# Reading a Nanobody Interface on Dihydroneopterin Aldolase

The target is bacterial 7,8-dihydroneopterin aldolase, an enzyme of folate biosynthesis.

Target sequence: MDKILMKGMQFYGYHGVLQEEQILGQPFIIDIELYLPLSGAGINDSIDQTVHYGMVYEDVKAIVETRRFDLIEALAETIATEVLLNYPIVEEIKVQIQKPQAPVKGIFSYMGVEITRKR

The site combines three surfaces. A helix offers Glu20, Ile23 and Leu24, strands offer Gln10, Phe11, Tyr12 and Pro27, and a loop runs from Gln101 to Ile107. Lys61 and Glu65 sit on a second helix at the edge.

The binder is a nanobody, a single antibody domain that reaches its target mainly through three loops, CDR1 to CDR3.

Starting binder sequence: QVQLQESGGGLVQPGGSLRLSCAASGRTEDAYSASWFRQAPGKEREFVAVAFFINGLTFYADSVQGRFTVSRDDAKNTVYLQMNSLKPEDTAVYYCAILGWESADKLSVYWGQGTQVTVSS

Predicted complex (target, then binder):
């Protein structure tokens, strides 16, 4: 199935179980894949037959930057649920959340979650 | 204990520049990050910038991206915030915070007392 890619979106948020995460925050990197047929929009050059990823970006930004969750699993679930609700043409969404500065003492690129949700 | 002393605030014209300093004294356990926050009158404290020490990653609030730069001088145990192209909206008390590891699973946060930045003609 065709998809729209929204990769590497960086936002500053206050999600986490630790008080230090909730007070100081940290960057989160969000990857989204929106699964929907793209042939209609492509053939007709019509924005009405696709999803405006700029609008999805602002919706995701608002969720990540203004809400607070203890678990990034809950953040991912909320993003998936709200995007599917607000964009009926989307049949499936994949959401990946990365915490490159997760408060684990050690050397790593990131900790994260990835979920897939169908309509 | 760790104490943080901010300096470099003041009055500046729109379009001007300031460099804030945050000097740490005392023991700085395995420092993990240094952050800048600001609080304007009648508003909640908001994130400005962060530098993470282990991988050198920096991150900025949208409102300051491209105008502010966070950096550090490890020899002086000091973190800087270079603020360019200042706007009246940047007027606030600026606070630094250092996050450090006390053990493998315990973090500690140290706050400065703040320095006033006023941008006006």
């Amino acid at each position: 199935m065709d998809k729209i890619l929204m990769k590497g979106m960086q936002f500053y948020g206050y999600h986490g179980v630790l008080q230090e995460e909730q007070i100081l925050g940290q960057p989160f990197i969000i990857d989204i894949e929106l699964y929907l047929p793209l042939s209609g929009a492509g053939i007709n050059d019509s924005i009405d037959q696709t999803v405006h990823y700029g609008m999805v970006y602002e919706d995701v930004k608002a969720i990540v930057e203004t809400r607070r969750f203890d678990l990034i699993e809950a953040l991912a679930e909320t993003i998936a649920t709200e995007v599917l609700l607000n964009y009926p043409i989307v049949e499936e969404i994949k959401v990946q959340i990365q915490k490159p500065q997760a408060p684990v003492k050690g050397i790593f690129s990131y900790m994260g979650v990835e979920i897939t949700r169908k309509r | 204990q760790v104490q943080l002393q901010e300096s470099g605030g003041g009055l500046v014209q729109p379009g001007g520049s300031l460099r804030l300093s945050c000097a740490a004294s005392g023991r700085t356990e395995d420092a993990y990050s240094a952050s800048w926050f600001r609080q304007a009158p009648g508003k909640e404290r908001e994130f400005v910038a962060v530098a993470f020490f282990i991988n050198g990653l920096t991150f900025y609030a949208d409102s300051v991206q491209g105008r502010f730069t966070v950096s550090r001088d490890d020899a002086k145990n000091t973190v800087y915030l270079q603020m360019n192209s200042l706007k009246p909206e940047d007027t606030a008390v600026y606070y630094c915070a250092i996050l450090g590891w006390e053990s493998a699973d315990k973090l500690s946060v140290y706050w400065g007392q703040g320095t006033q930045v006023t941008v006006s003609s």

Residues are numbered sequentially along each chain, not by an antibody scheme. At the start, binder Leu99, Leu107 and Val109 in CDR3 face the first helix, Phe52 and Phe59 in CDR2 cover the strands and Gln101, and Tyr32 in CDR1 hydrogen-bonds to the Gln101 loop. Structures and outcomes alike are computed, not measured: each change in binding reflects how a structure prediction model rates that variant's interface.

## The first helix and the neighbouring strands

Leu99 of the binder sits in CDR3 against target Glu20 and Leu24. What does a larger, aromatic side chain do there, in the swap L99Y? The mutant shows a large predicted loss against the parent sequence, here the starting design, which stays in place. The model cannot place the mutant reliably, so its contacts cannot be read. Tyrosine's extra bulk is probably hard to fit where leucine sits.

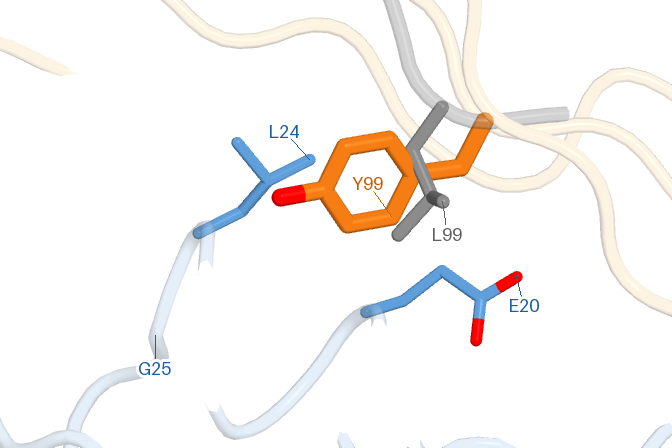
L99Y in close-up, with the old side chain in gray, the new one in orange and target residues Glu20, Leu24 and Gly25 in blue. Only one of the repeated predictions is pictured each time, with dashes for its possible hydrogen bonds; some don't hold up in repeat predictions, and the text doesn't count them.

Now take two CDR2 positions together, F52S + F59W. Phe52 lies against target Pro27 and Gln101, while Phe59 covers Gln10, Phe11, Tyr12 and Pro27. Can a small polar residue and a larger ring replace two phenylalanines? Predicted affinity is essentially unchanged, and the parent sequence stays. Ser52 keeps only Gln101, and Trp59 keeps Gln10 and Pro27. Binder Asn55 gains a hydrogen bond to the backbone of target Pro100, which may offset some of the lost packing.

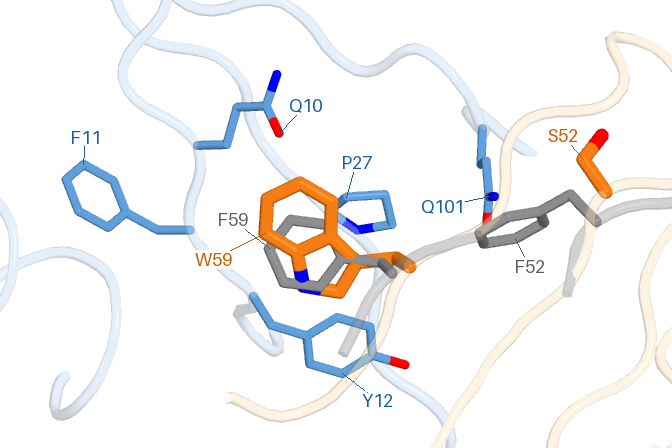
F52S and F59W beside target residues Gln10, Phe11, Tyr12, Pro27 and Gln101.

Back in CDR3, Val109 rests against target Glu20 and Leu24. What does one more carbon do, in the swap V109I? The mutant is predicted to strengthen binding, and becomes the new parent sequence. Ile109 holds both earlier contacts and adds Ile23. The likely reason is size: a slightly longer hydrophobic side chain covers more of the helix.

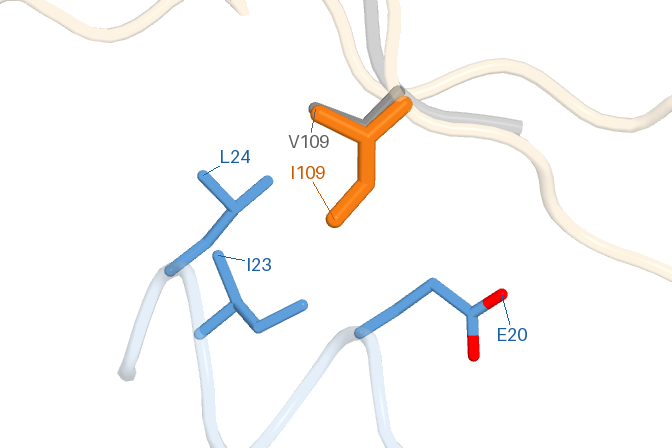
V109I beside target residues Glu20, Ile23 and Leu24.

## Position 59 over the strands

With Ile109 in place, Phe59 lies against target Phe11, Tyr12 and Pro27. What if the ring gives way to a short, negatively charged side chain, F59D? The mutant comes out level with the parent sequence in predicted binding, so nothing is carried forward. Asp59 gives up the packing but forms a hydrogen bond to target Gln10, and binder Leu57 loses its contact with Gln101. The new hydrogen bond may compensate for the lost hydrophobic contact.

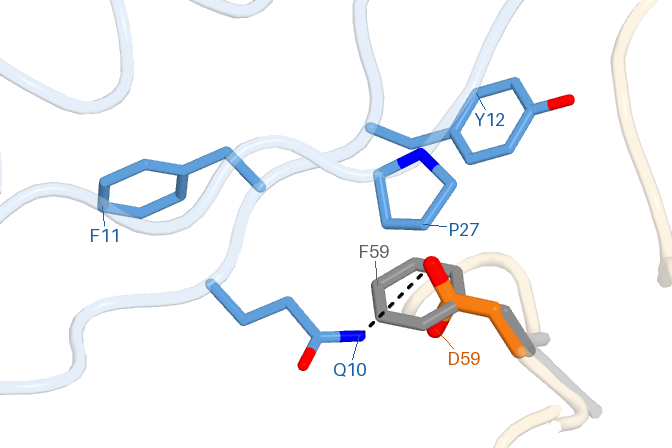
F59D beside target residues Gln10, Phe11, Tyr12 and Pro27.

Would a hydrophobic but non-aromatic side chain do as well at the same place, against the same three residues? The swap is F59L. It is predicted to destabilize the complex strongly, and the parent sequence stands. Yet Leu59 still rests against Gln10, Tyr12 and Pro27, and the only loss elsewhere is Leu57's contact with Gln101, which F59D loses too. The contacts therefore do not explain the result, and neither does the missing ring alone, since aspartate lacks one as well.

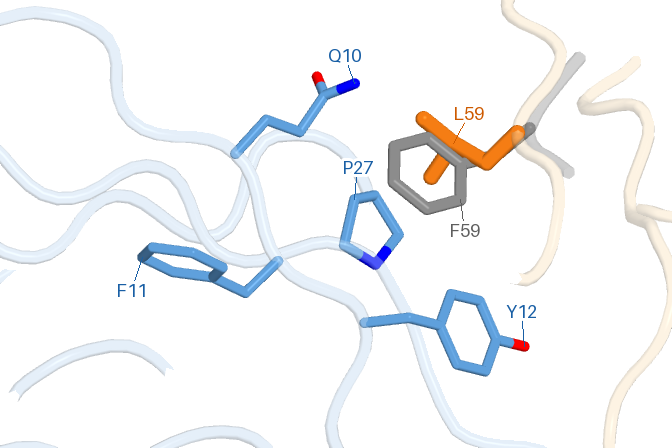
F59L beside target residues Gln10, Phe11, Tyr12 and Pro27.

Next comes a pair, D30V + F59S. Asp30, in CDR1, forms a salt bridge with target Lys105, and Phe59 keeps its packing on Phe11, Tyr12 and Pro27. How much is lost when both go? The model predicts no real change, and the parent sequence is kept. Val30 finds no lasting partner, and Ser59 only brushes Gln10, Tyr12 and Pro27. Tyr32 loses its hydrogen bond to Gln101, and Trp101 its packing on Pro103 and Val104. The one gain is a hydrogen bond from the backbone of binder Ala104 to Lys105. That seems little to set against so many losses, so the contacts leave the level result unexplained.

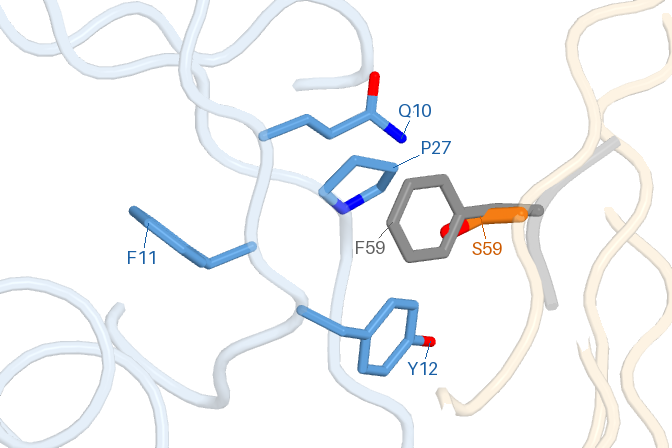
F59S, from the D30V + F59S mutant, beside target residues Gln10, Phe11, Tyr12 and Pro27.

## CDR3, from its tip to the helix

Ala104, near the tip of CDR3, only grazes target Lys105. Does a large aromatic side chain find more to hold, in the swap A104Y? Predicted affinity holds steady, and the parent sequence is unchanged. Tyr104 also makes no more than light contact with Lys105. Extra size probably counts for little where it gains no new contact.

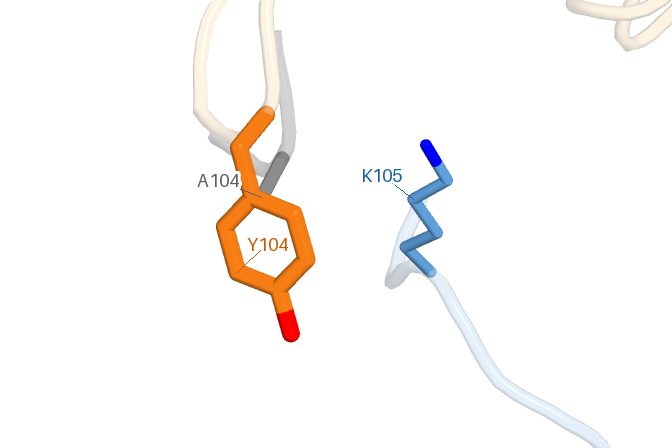
A104Y beside target residue Lys105.

Ile109 now touches Glu20, Ile23 and Leu24 on the target. Could a long, positive side chain exploit the negative charge of Glu20, in the swap I109R? The mutant is predicted to weaken binding, and the parent sequence remains. Arg109 keeps only Ile23, and no salt bridge with Glu20 appears. Tyr32 loses its hydrogen bonds to Gln101 and to the backbone of Ala102, and Leu107 loses Pro103, while Ile54 gains packing on Ile107. A charged group is likely a poor match for this largely hydrophobic patch.

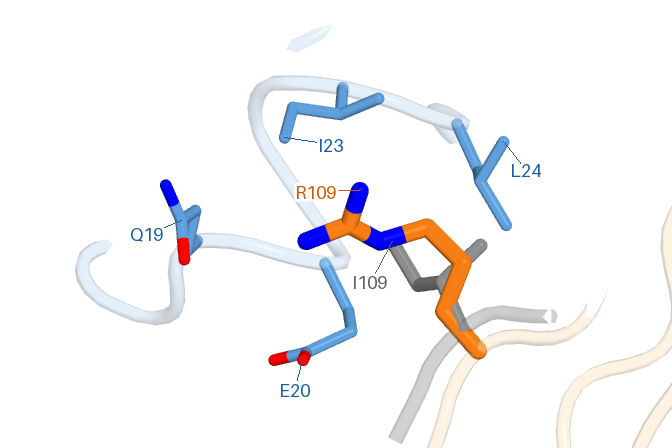
I109R beside target residues Gln19, Glu20, Ile23 and Leu24.

What of a gentler change at 109, paired with one in CDR1: Y32Q + I109L? Tyr32 hydrogen-bonds to the side chain of Gln101 and to the backbone of Gln101 and Ala102, and Ile109 makes its three helix contacts. Predicted affinity decreases, and neither swap is kept. Gln32 retains both hydrogen bonds to Gln101 but not the one to Ala102. Leu109 loses Glu20, and Leu57 loses Gln101. Each swap costs a contact, so the loss cannot be assigned to either.

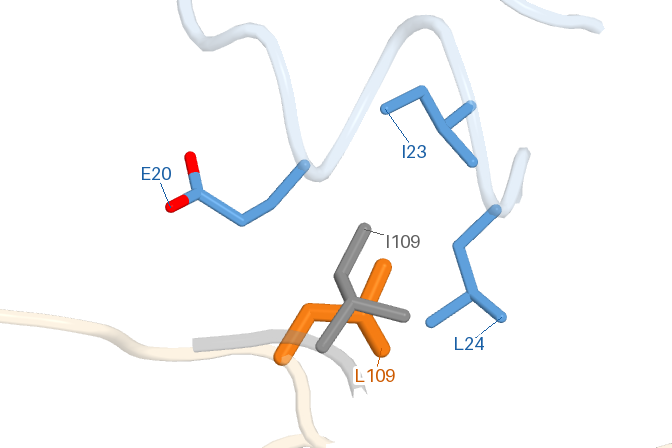
I109L, from the Y32Q + I109L mutant, beside target residues Glu20, Ile23 and Leu24.

## The Gln101 loop

Can the hydrogen bonds of Tyr32 be given up altogether? In Y32L + I54L, the first swap removes the group that bonds to Gln101 and Ala102, and the second alters a CDR2 residue that lightly touches target Gly106 and Ile107. The mutant is predicted to bind about as well as the parent sequence, which carries on. Leu32 has no lasting contact, and Leu54 keeps only a light touch on Gly106. The salt bridge from Asp30 to Lys105 and Leu57's contact with Gln101 also vanish. Nothing in the contacts explains why such losses cost so little.

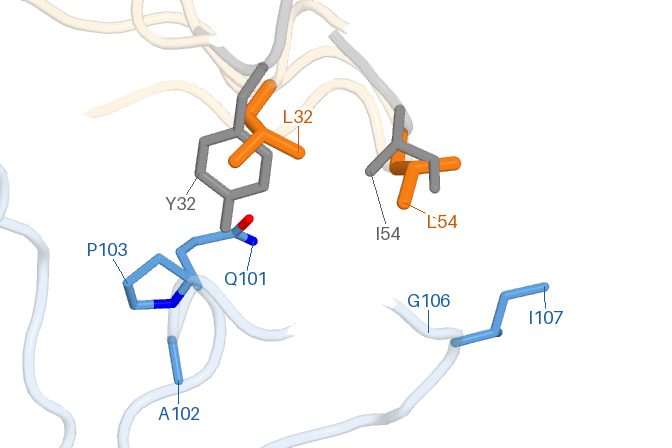
Y32L and I54L beside target residues Gln101, Ala102, Pro103, Gly106 and Ile107.

Phe52 lies against Pro27 and Gln101. What does adding a hydroxyl to its ring do, in F52Y? The mutant shows a predicted gain and becomes the parent sequence, now with Tyr52 and Ile109. Tyr52 touches the same two target residues, while Tyr32 loses its hydrogen bond to the backbone of Ala102 and Leu57 its contact with Gln101. The listed contacts do not account for the improvement. A ring with a polar group may simply suit a place shared by a proline and a glutamine.

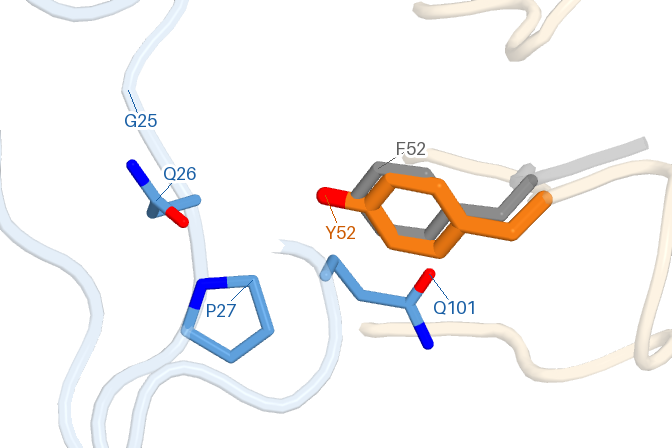
F52Y beside target residues Gly25, Gln26, Pro27 and Gln101.

## CDR3 once more

Leucine and isoleucine have the same number of carbons but branch differently. Does that matter in L99I + L107I, where Leu99 rests on Glu20 and Leu24, and Leu107 on Glu20 and Pro103? The double mutant is predicted to weaken binding severely, so the parent sequence stays. Ile99 keeps only Leu24, and Ile107 only Glu20. With size and hydrophobicity nearly equal, side-chain shape is the likely cause, though the pair does not show which position matters more.

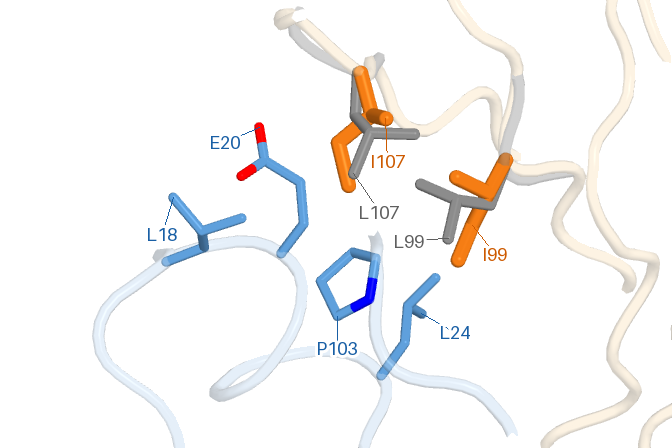
L99I and L107I beside target residues Leu18, Glu20, Leu24 and Pro103.

Lys106, also in CDR3, has no lasting contact with the target. Does exchanging one positive side chain for another, K106R, make any difference? None to speak of in predicted binding, and the parent sequence is retained. Arg106 finds no lasting contact either, which fits a swap that keeps the charge and lies away from the interface.

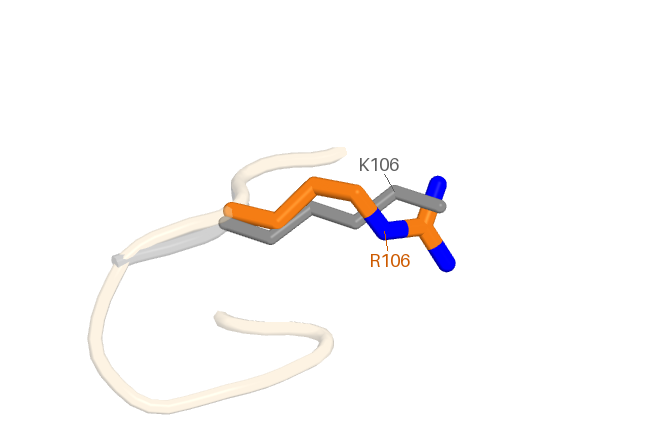
K106R, with no target residue close enough to be drawn.

## CDR2 between Pro27 and Gln101, and a small residue by Leu24

Tyr52 covers Pro27 and Gln101, while its neighbour Leu57 only lightly touches Gln101. Can polar side chains share this work, in Y52Q + L57H? The pair leaves predicted affinity where it was, and the parent sequence is not replaced. Gln52 loses Pro27. His57 packs against Pro27, Pro100 and Gln101, and hydrogen-bonds to Gln101 through both its side chain and its backbone. Tyr32 trades its hydrogen bond to the Gln101 side chain for one to the backbone of Ala102, and also gains packing on Ala102 and Pro103. The gains at 57 may offset the loss at 52.

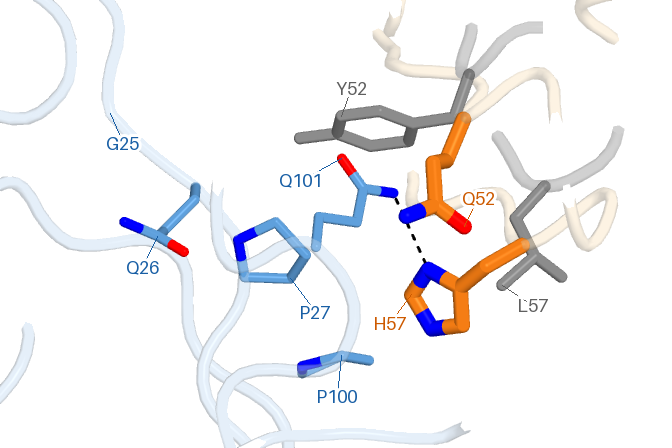
Y52Q and L57H beside target residues Gly25, Gln26, Pro27, Pro100 and Gln101.

Ala97, at the start of CDR3, just reaches target Leu24. Is there room for a long, positive side chain, in the swap A97K? The mutant is predicted to destabilize the complex badly, and the parent sequence holds. No trustworthy placement emerges, so there are no new contacts to read. Lysine is probably too long and too polar for a spot where a small residue meets a hydrophobic one.

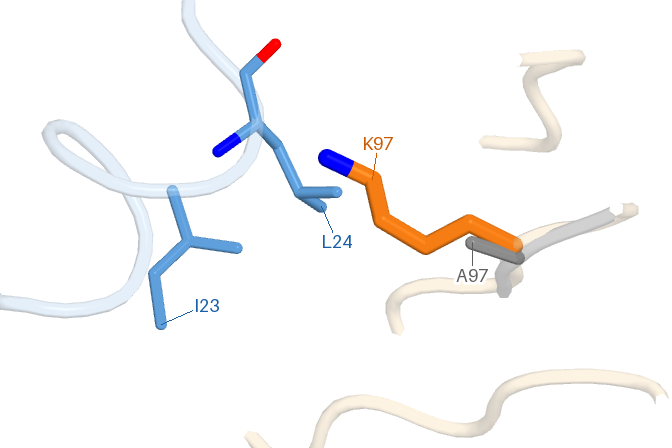
A97K, laid onto the earlier design's pose, beside target residues Ile23 and Leu24.

What if both CDR2 rings are replaced by non-aromatic side chains, Y52M + F59P? Tyr52 covers Pro27 and Gln101, and Phe59 covers Gln10, Tyr12 and Pro27. There is a predicted loss, and the parent sequence is kept. Met52 holds both of its contacts, but Pro59 holds only Pro27. Tyr32 again exchanges its Gln101 side-chain bond for the Ala102 backbone, Asn55 bonds to the backbone of Pro100, and Leu57 packs against Pro100. Reduced coverage by Pro59 may contribute, but F59D gives up packing without a penalty, so the cause stays uncertain.

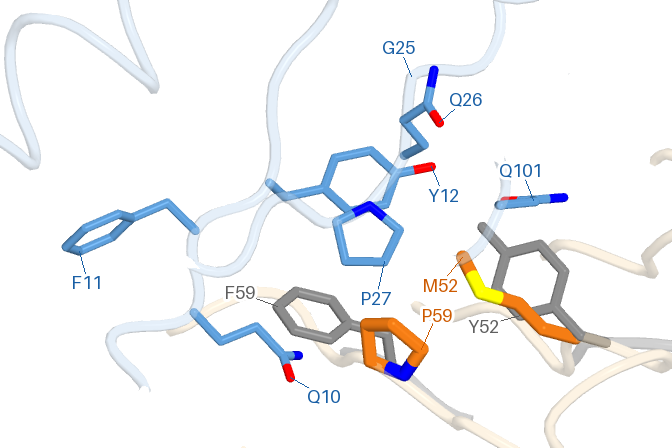
Y52M and F59P beside target residues Gln10, Phe11, Tyr12, Gly25, Gln26, Pro27 and Gln101.

Asn55 and Leu57 both make only light contact with Gln101. What do a negative charge and an aromatic ring bring, in N55D + L57F? The double mutant is predicted to stabilize the complex further, and both swaps enter the parent sequence. Asp55 hydrogen-bonds to Gln101, and Phe57 packs against Pro27 and Gln101. Tyr32 gains the Ala102 backbone bond and packing on Pro103, but loses its bond to the Gln101 side chain. Fuller contact with Gln101 is a plausible reason, though the two swaps are never separated.

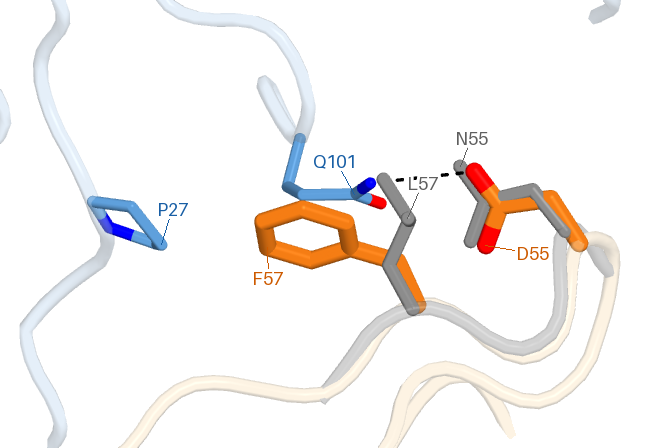
N55D and L57F beside target residues Pro27 and Gln101.

## The final design and what this target wants

The last parent sequence is the overall best, with V109I, F52Y, N55D and L57F together. It is predicted to bind far better than the starting design; whether it binds in reality is unknown.

Final binder sequence: QVQLQESGGGLVQPGGSLRLSCAASGRTEDAYSASWFRQAPGKEREFVAVAYFIDGFTFYADSVQGRFTVSRDDAKNTVYLQMNSLKPEDTAVYYCAILGWESADKLSIYWGQGTQVTVSS

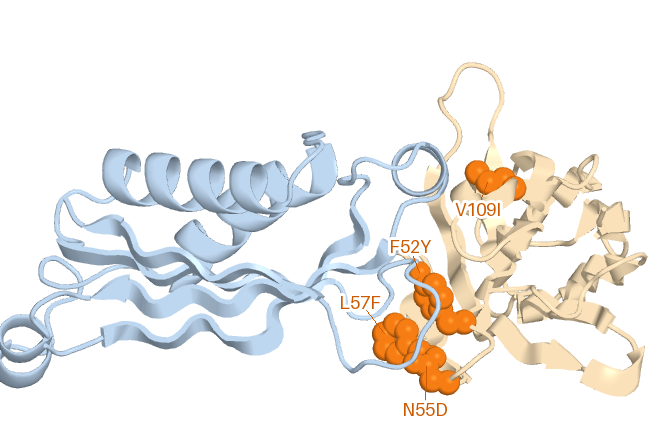
The whole final complex, with the target in pale blue, the binder in pale orange and the side chains that differ from the start as orange spheres.

The predictions favor a hydrophobic CDR3 face on the helix of Glu20, Ile23 and Leu24. Position 99 wants leucine: tyrosine costs a great deal, and so does isoleucine when 107 changes with it. Position 109 wants isoleucine, which does better than valine or arginine; leucine was tried only beside Y32Q, in a mutant that lost ground. Position 97 should stay small and uncharged.

Over Pro27 and Gln101, they favor tyrosine at 52 over phenylalanine, and the pair of aspartate at 55 and phenylalanine at 57. Position 59 is harder to read. Phenylalanine is never beaten there, aspartate matches it, and leucine is much worse, so hydrophobicity alone is a poor guide.

Tyr32 hydrogen-bonds to the Gln101 loop, yet losing those bonds in Y32L + I54L costs nothing clear. Positions 104 and 106 tolerate the swaps tried and offer little leverage. Trp101, against Pro103, Val104 and Lys105, and Asp62, in a salt bridge with Lys61, are never changed, so their importance remains open. Above all, the predictions advise against placing a positive charge at 97 or 109, or disturbing the shape of the leucine at 99.